# Fitting an antibody Fv to a bacterial rhodanese domain

The site on this bacterial rhodanese domain-containing protein posed a mixed chemical problem. Prolines and aliphatic side chains lay beside carboxylates, histidines and lysines, across a long loop and its neighbouring helices. A binder had to cover the greasy parts without burying charges that lacked a partner.

Target sequence: MAIVRLIEADILKTWLDNDEAIVIDVREPVEYEAEHIKGSHPIPLGELSESHLSIAHGKKIVLHCMLGKRGGAACTKLLDNNPKLDIYNLRGGICAWKEAGFPVEK

Starting Fv: VH: QVQLQQPGAELVKPGASVKLSCKASGYTIKYYFINWVKQRPGQGLEWIGNVSSLIDFTNYNEKFKNKATLTVDTSSSTAYMQLSSLTSDDSAFYYCVRREGWEGYYWGQGTLVTVSA VL: EIVMTQAAPSVPVTPGESVSISCRSSKSLLDSLGYNELNWFLQRPGQSPQLLIYRASNRDSGVPDRFSGSGSETAFTLRTSRVEAEDVGVYYCMQEHQDPPTFGSGTKLELK

The structures and binding changes described here were all computed, not measured. Numbering is sequential along each chain. Binder residues carry VH or VL, and all others are the target's.

## VH F33I with VL S32H, L33K and D99L

These swaps were expected to weaken the complex greatly, and the starting design remained the baseline. VH Phe33 had lain against Ile43, Pro44, Glu47 and His52, while VL Ser32, Leu33 and Asp99 met Thr76, Ala73 and Ser49, respectively. The variant could not be placed reliably, so losing the broad aromatic face was only a plausible cause.

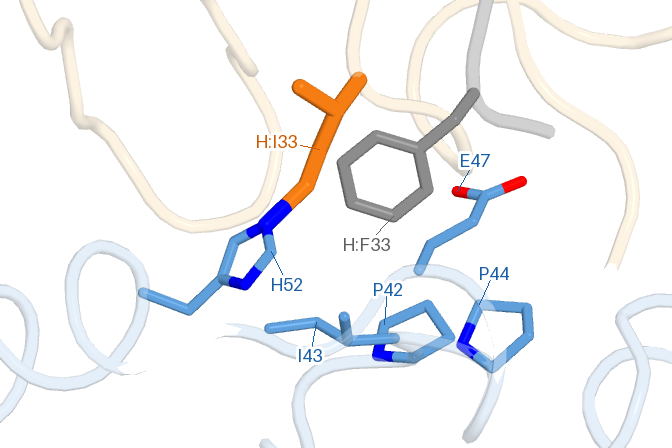
VH F33I is shown with the old side chain in gray, the new in orange, and target residues including Ile43, Pro44, Glu47 and His52 in blue. Here and below, any dashes link polar atoms that lie close in one sampled model; the text goes by what most predictions agree on, which may be fewer bonds.

## VH Y31M, N50H and I55T

This variant was predicted to bind far worse and was dropped. VH Tyr31 had covered Tyr32 and Glu33, VH Asn50 had hydrogen-bonded to Glu47, and VH Ile55 had rested along His41, Pro42 and Ile43. Threonine may have been too small and polar for that stretch, but there was no dependable structure to check.

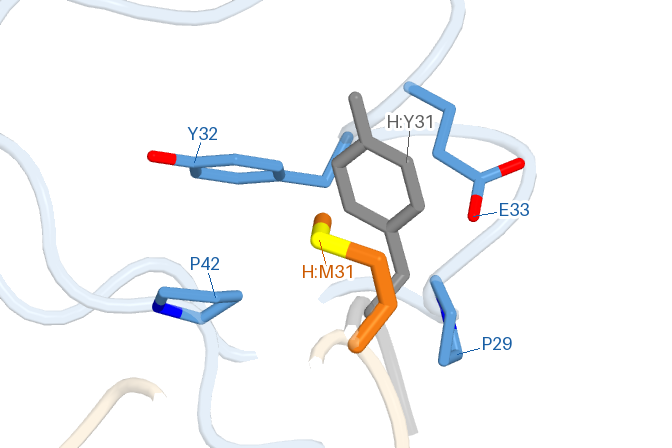
VH Y31M is shown beside target Pro29, Tyr32, Glu33 and Pro42.

## VH Y32W, F33G and R99I

With these swaps, the modelled association deteriorated sharply, leaving no convincing arrangement and the baseline unchanged. Glycine removed the VH Phe33 ring, and isoleucine removed the positive charge of VH Arg99 beside Glu47. Either could have hurt, as could enlarging VH Tyr32 against Pro29.

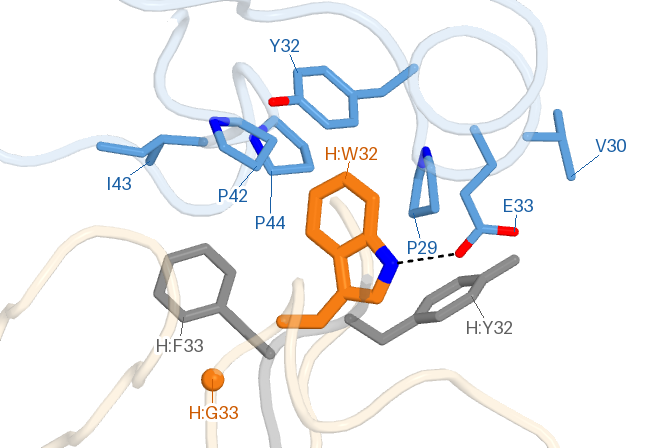
VH Y32W and F33G are shown with target Pro29, Tyr32, Ile43 and Pro44.

## VL S32G, L33D, H97Y and Q98L

Predicted affinity improved, and all four swaps entered the baseline. VL His97 had only grazed Lys77, whereas tyrosine hydrogen-bonded to Asp80, and VL Leu98 sat more fully against Asn81 than glutamine had. VL Gly32 and Asp33 made lighter contact with Thr76 and Ala73, although the new carboxylate lay near Lys69, a complementary charge. The CDR-L3 gains may have outweighed this loosening and the loss of the bond from VH Asn59 to Ser51.

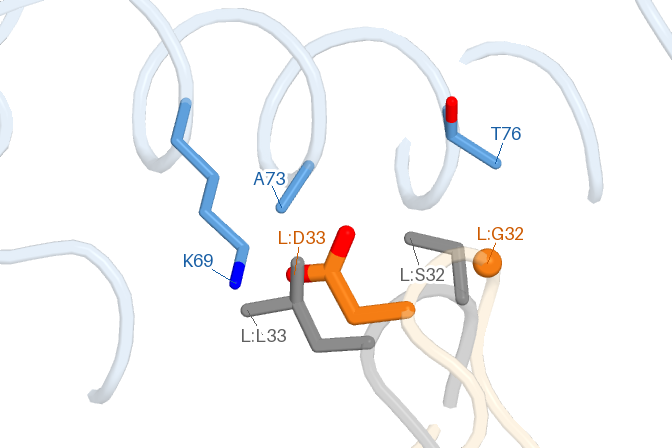
VL S32G and L33D are shown facing target Lys69, Ala73 and Thr76.

## VH F33R and L54W with VL E96D

The computed effect on binding was strongly negative, and nothing was kept. Arginine put a charge where VH Phe33 had covered the nonpolar Ile43 and Pro44, a cost that nearby Glu47 perhaps could not repay. VH Leu54 had touched Pro42 and VL Glu96 had brushed Lys77, but their replacements could not be located with confidence.

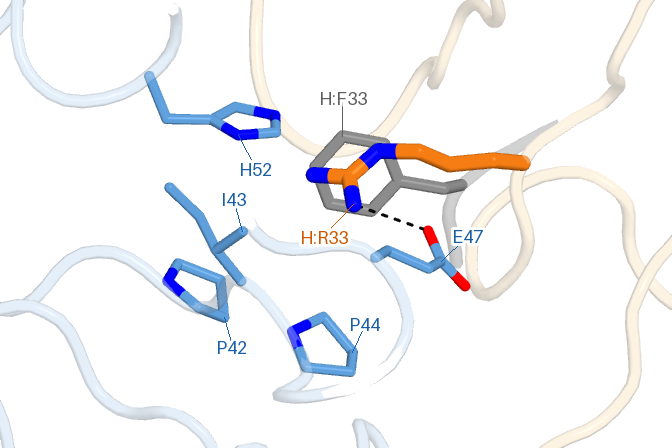
VH F33R is shown near target Ile43, Pro44, Glu47 and His52.

## VH N35A and F57N with VL D33A

This set was expected to destabilize the complex severely and was discarded. It removed the VH Asn35 amide bonded to Glu47, the VH Phe57 ring spanning Ser51, His52 and Ile55, and the VL Asp33 charge near Lys69. No trustworthy geometry emerged to help apportion the damage.

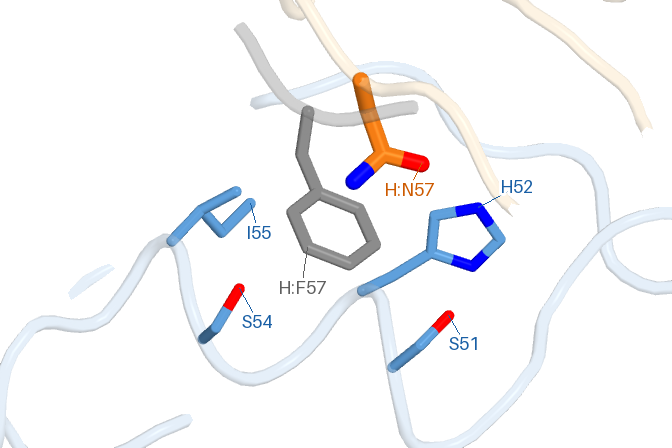
VH F57N is shown against target Ser51, His52, Ser54 and Ile55.

## VH Y32F, N35R and N50E

The variant bound far worse in the prediction, with no settled orientation, so the baseline stood. VH Asn35 and Asn50 had both hydrogen-bonded to Glu47. Glutamate probably repelled that carboxylate, and arginine may have been too long for the space. VH Tyr32, on Pro29, lost only its hydroxyl.

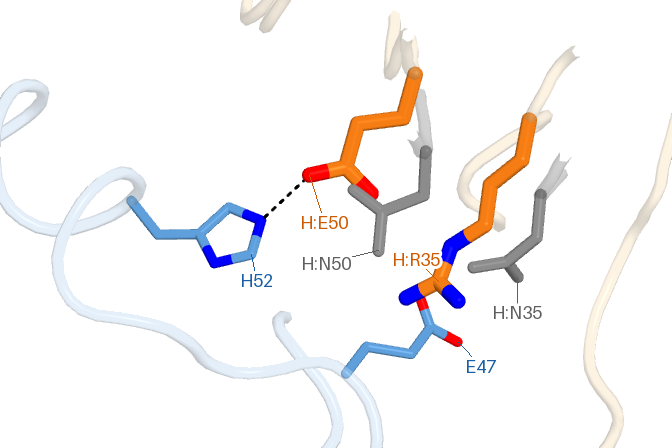
VH N50E and N35R are shown with target Glu47 and His52.

## VH F33K and E100I with VL L98S

With these changes, predicted association fell steeply, and none was retained. Lysine offered no flat face for Ile43 and Pro44, and serine shortened the VL side chain that had met Asn81. VH Glu100 had merely skimmed Glu28 and Val30. The binding mode was uncertain, but suspicion again fell on losing VH Phe33.

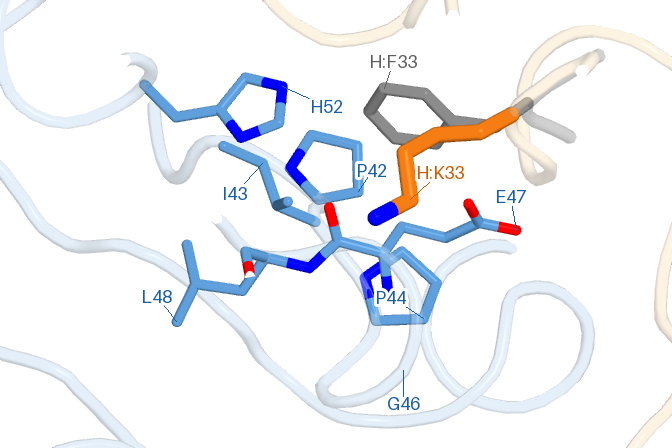
VH F33K is laid onto the earlier design's pose near target Ile43, Pro44, Glu47 and His52.

## VH I34M with VL D33L and L98Q

Computed affinity worsened, and the baseline held. Both VL swaps restored starting residues: leucine regained its packing on Ala73, while glutamine hardly reached Asn81. VH position 34 made no consistent target contact either way. VH Asn59 recovered its bond to Ser51, but VH Arg99 lost one to the Gly46 backbone. The result suggested that VL Asp33, VL Leu98 or both were useful, although an indirect effect of methionine remained possible.

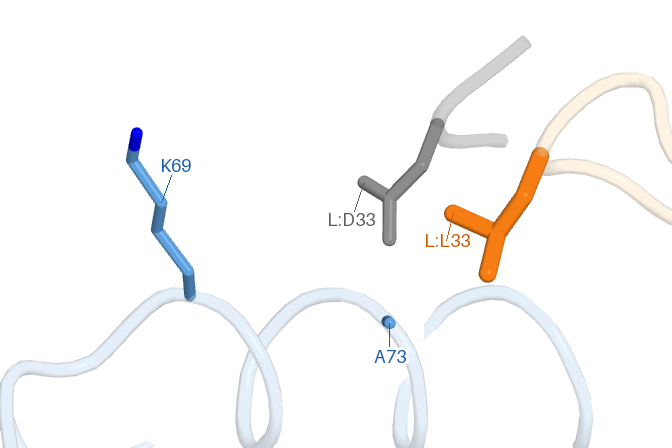
VL D33L is shown beside target Lys69 and Ala73.

## VH Y32W and N59Y with VL Y97Q

The modelled effect was heavily negative, and the variant was set aside. VH Trp32 still covered Pro29. VH Tyr59 leaned on Ser51, giving up asparagine's bond to Ser49 and contact with His52, while VL Gln97 lost the bond to Asp80. Those losses apparently outweighed gains elsewhere, including a bond from the VL Gly32 backbone to Asp80.

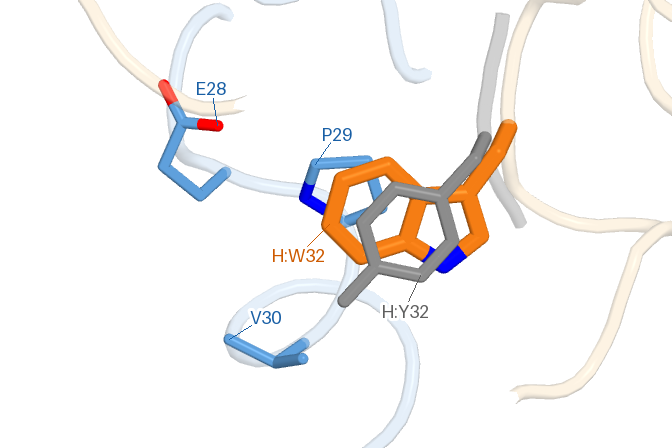
VH Y32W is shown with target Glu28, Pro29 and Val30.

## VL Y97R, L98Q and D99E

These swaps were expected to weaken the complex and were not adopted. VL Arg97 formed a salt bridge with Asp80, and VL Glu99 preserved the bond to Ser49, but VL Gln98 again made scant contact with Asn81. VH Asn59 switched its bond from Ser49 to Ser51, and VH Arg99 lost its bond to Gly46. Surface salt bridges often barely repay the cost of shedding water, which may have applied here.

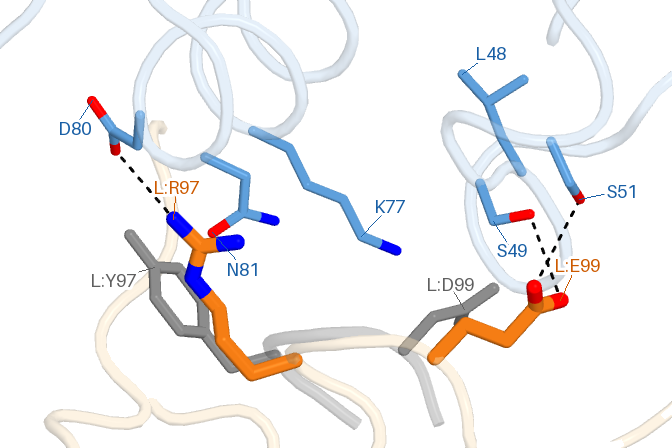
VL D99E and Y97R are shown among target Ser49, Lys77, Asp80 and Asn81.

## VH S52Q and L54Y with VL P101Y

This variant was predicted to bind better and became the baseline. VH Ser52 had lacked a steady partner, whereas the longer glutamine hydrogen-bonded to the Pro42 backbone. VH Tyr54 kept leucine's contact with Pro42 and added target Tyr32. VL Tyr101 lightly reached Gly46, Glu47 and Leu48, where proline had made no lasting contact, and VL Lys27 gained a bond to Asn81. The added reach plausibly compensated for bonds lost from VH Asn50 to Glu47 and VH Asn59 to Ser49.

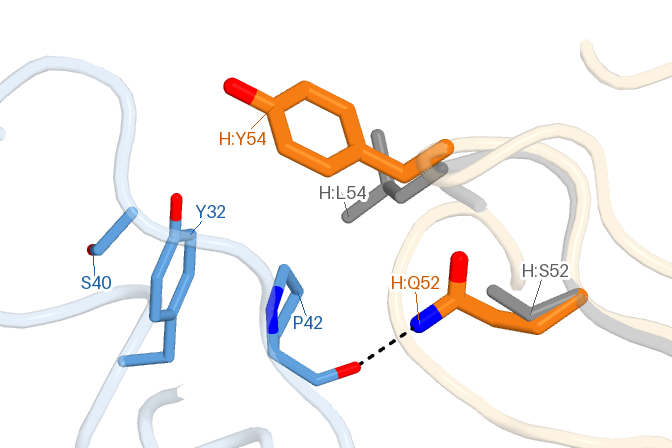
VH L54Y and S52Q are shown beside target Tyr32, Ser40 and Pro42.

## VH I55L and R99F with VL K27I and D99G

With this set, computed association deteriorated drastically, and the baseline stayed. It removed side chains that had hydrogen-bonded to the target: VH Arg99 to the Gly46 backbone, VL Lys27 to Asn81 and VL Asp99 to Ser49. That seemed a likelier cause than reshaping VH Ile55 against His41, Pro42 and Ile43, though no credible complex was available to inspect.

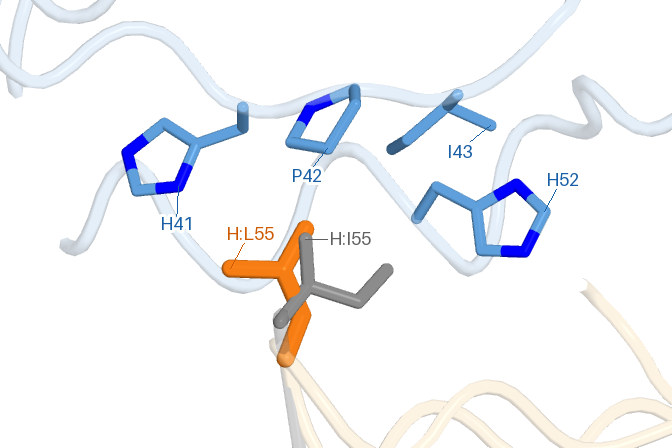
VH I55L is shown along target His41, Pro42, Ile43 and His52.

## VH Y31R, F57L and G101Y

Predicted affinity worsened greatly, and these swaps were left behind. They took away the VH Tyr31 ring on Pro29, Tyr32 and Glu33, and the VH Phe57 ring on Ser51, His52 and Ile55. Tyrosine may also have crowded the spot where the VH Gly101 backbone had bonded to Glu28, but the new contacts remained unresolved.

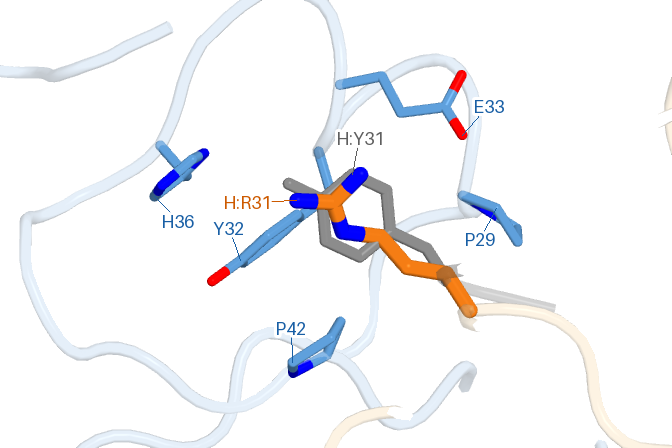
VH Y31R is shown near target Pro29, Tyr32, Glu33 and His36.

## VH Y31I and W102F with VL D60A

The predicted effect on binding was positive, and all three swaps joined the baseline. VH Ile31 kept tyrosine's partners and added Pro42, while VH Phe102 kept tryptophan's contact with Leu45 and added Gly46. The smaller hydrophobes may simply have fitted more closely. VL position 60 had no stable target contact before or after, leaving its role unexplained. VL Tyr97 and Leu98 settled against Lys77, while the bonds from VH Gly101 to Glu28 and VL Lys27 to Asn81 disappeared.

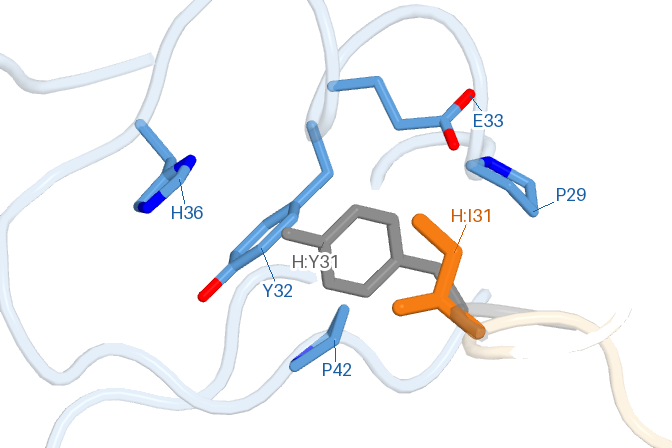
VH Y31I is shown near target Pro29, Tyr32, Glu33 and Pro42.

## VH Q52F and F102V with VL D33Q

These swaps were expected to weaken the complex profoundly and were rejected. Phenylalanine could not reproduce the bond from VH Gln52 to Pro42, valine offered less surface for Leu45 and Gly46, and glutamine neutralized VL Asp33 beside Lys69. The variant had no reliable placement, and any of these might have contributed.

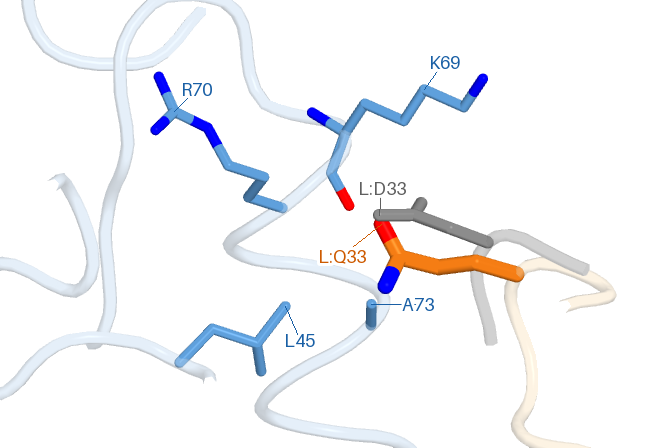
VL D33Q is laid onto the earlier design's pose near target Leu45, Lys69, Arg70 and Ala73.

## The final design and what the target favored

The best design combined VH Y31I, S52Q, L54Y and W102F with VL S32G, L33D, D60A, H97Y, Q98L and P101Y. It was predicted to bind far better than the start, through a confidently modelled interface.

Final Fv: VH: QVQLQQPGAELVKPGASVKLSCKASGYTIKIYFINWVKQRPGQGLEWIGNVQSYIDFTNYNEKFKNKATLTVDTSSSTAYMQLSSLTSDDSAFYYCVRREGFEGYYWGQGTLVTVSA VL: EIVMTQAAPSVPVTPGESVSISCRSSKSLLDGDGYNELNWFLQRPGQSPQLLIYRASNRASGVPDRFSGSGSETAFTLRTSRVEAEDVGVYYCMQEYLDPYTFGSGTKLELK

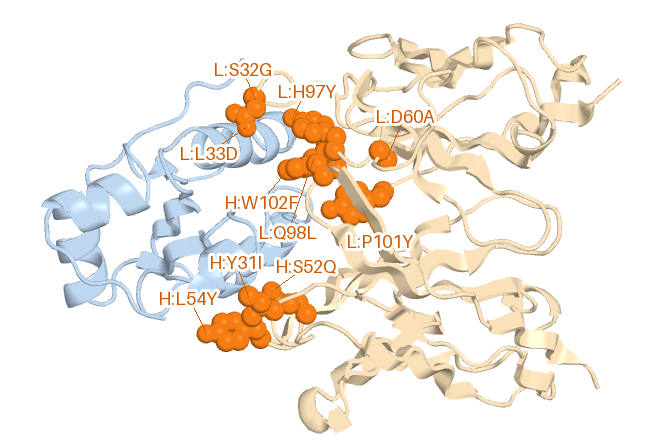
The whole final complex is shown with the target in pale blue, the binder in pale orange, and side chains that differ from the start as orange spheres.

The predictions favored nonpolar cover from VH: Ile31, Tyr32 and Tyr54 around the target's Pro29, Tyr32 and Pro42; VH Phe33, Ile55 and Phe57 over its Ile43, Pro44 and His52; and VH Phe102 on Leu45. They paired this with polar partners, namely VH Gln52 for the Pro42 backbone, VH Arg99 beside Glu47, VH Asn59 for Ser51 and VL Asp99 for Ser49. VL Tyr101 bonded to the Gly46 backbone. Along the helix, they favored VL Asp33 by Lys69, VL Tyr97 reaching Asp80, and VL Leu98 against Lys77.

They disfavored variants that removed the rings of VH Phe33 or Phe57, made VH Arg99 hydrophobic, replaced the VH asparagines near Glu47, or made VL Leu98 polar. Because every swap came with others, these preferences were inferred from combinations. Individual hydrogen bonds were a poor guide, since every improved variant gave up at least one.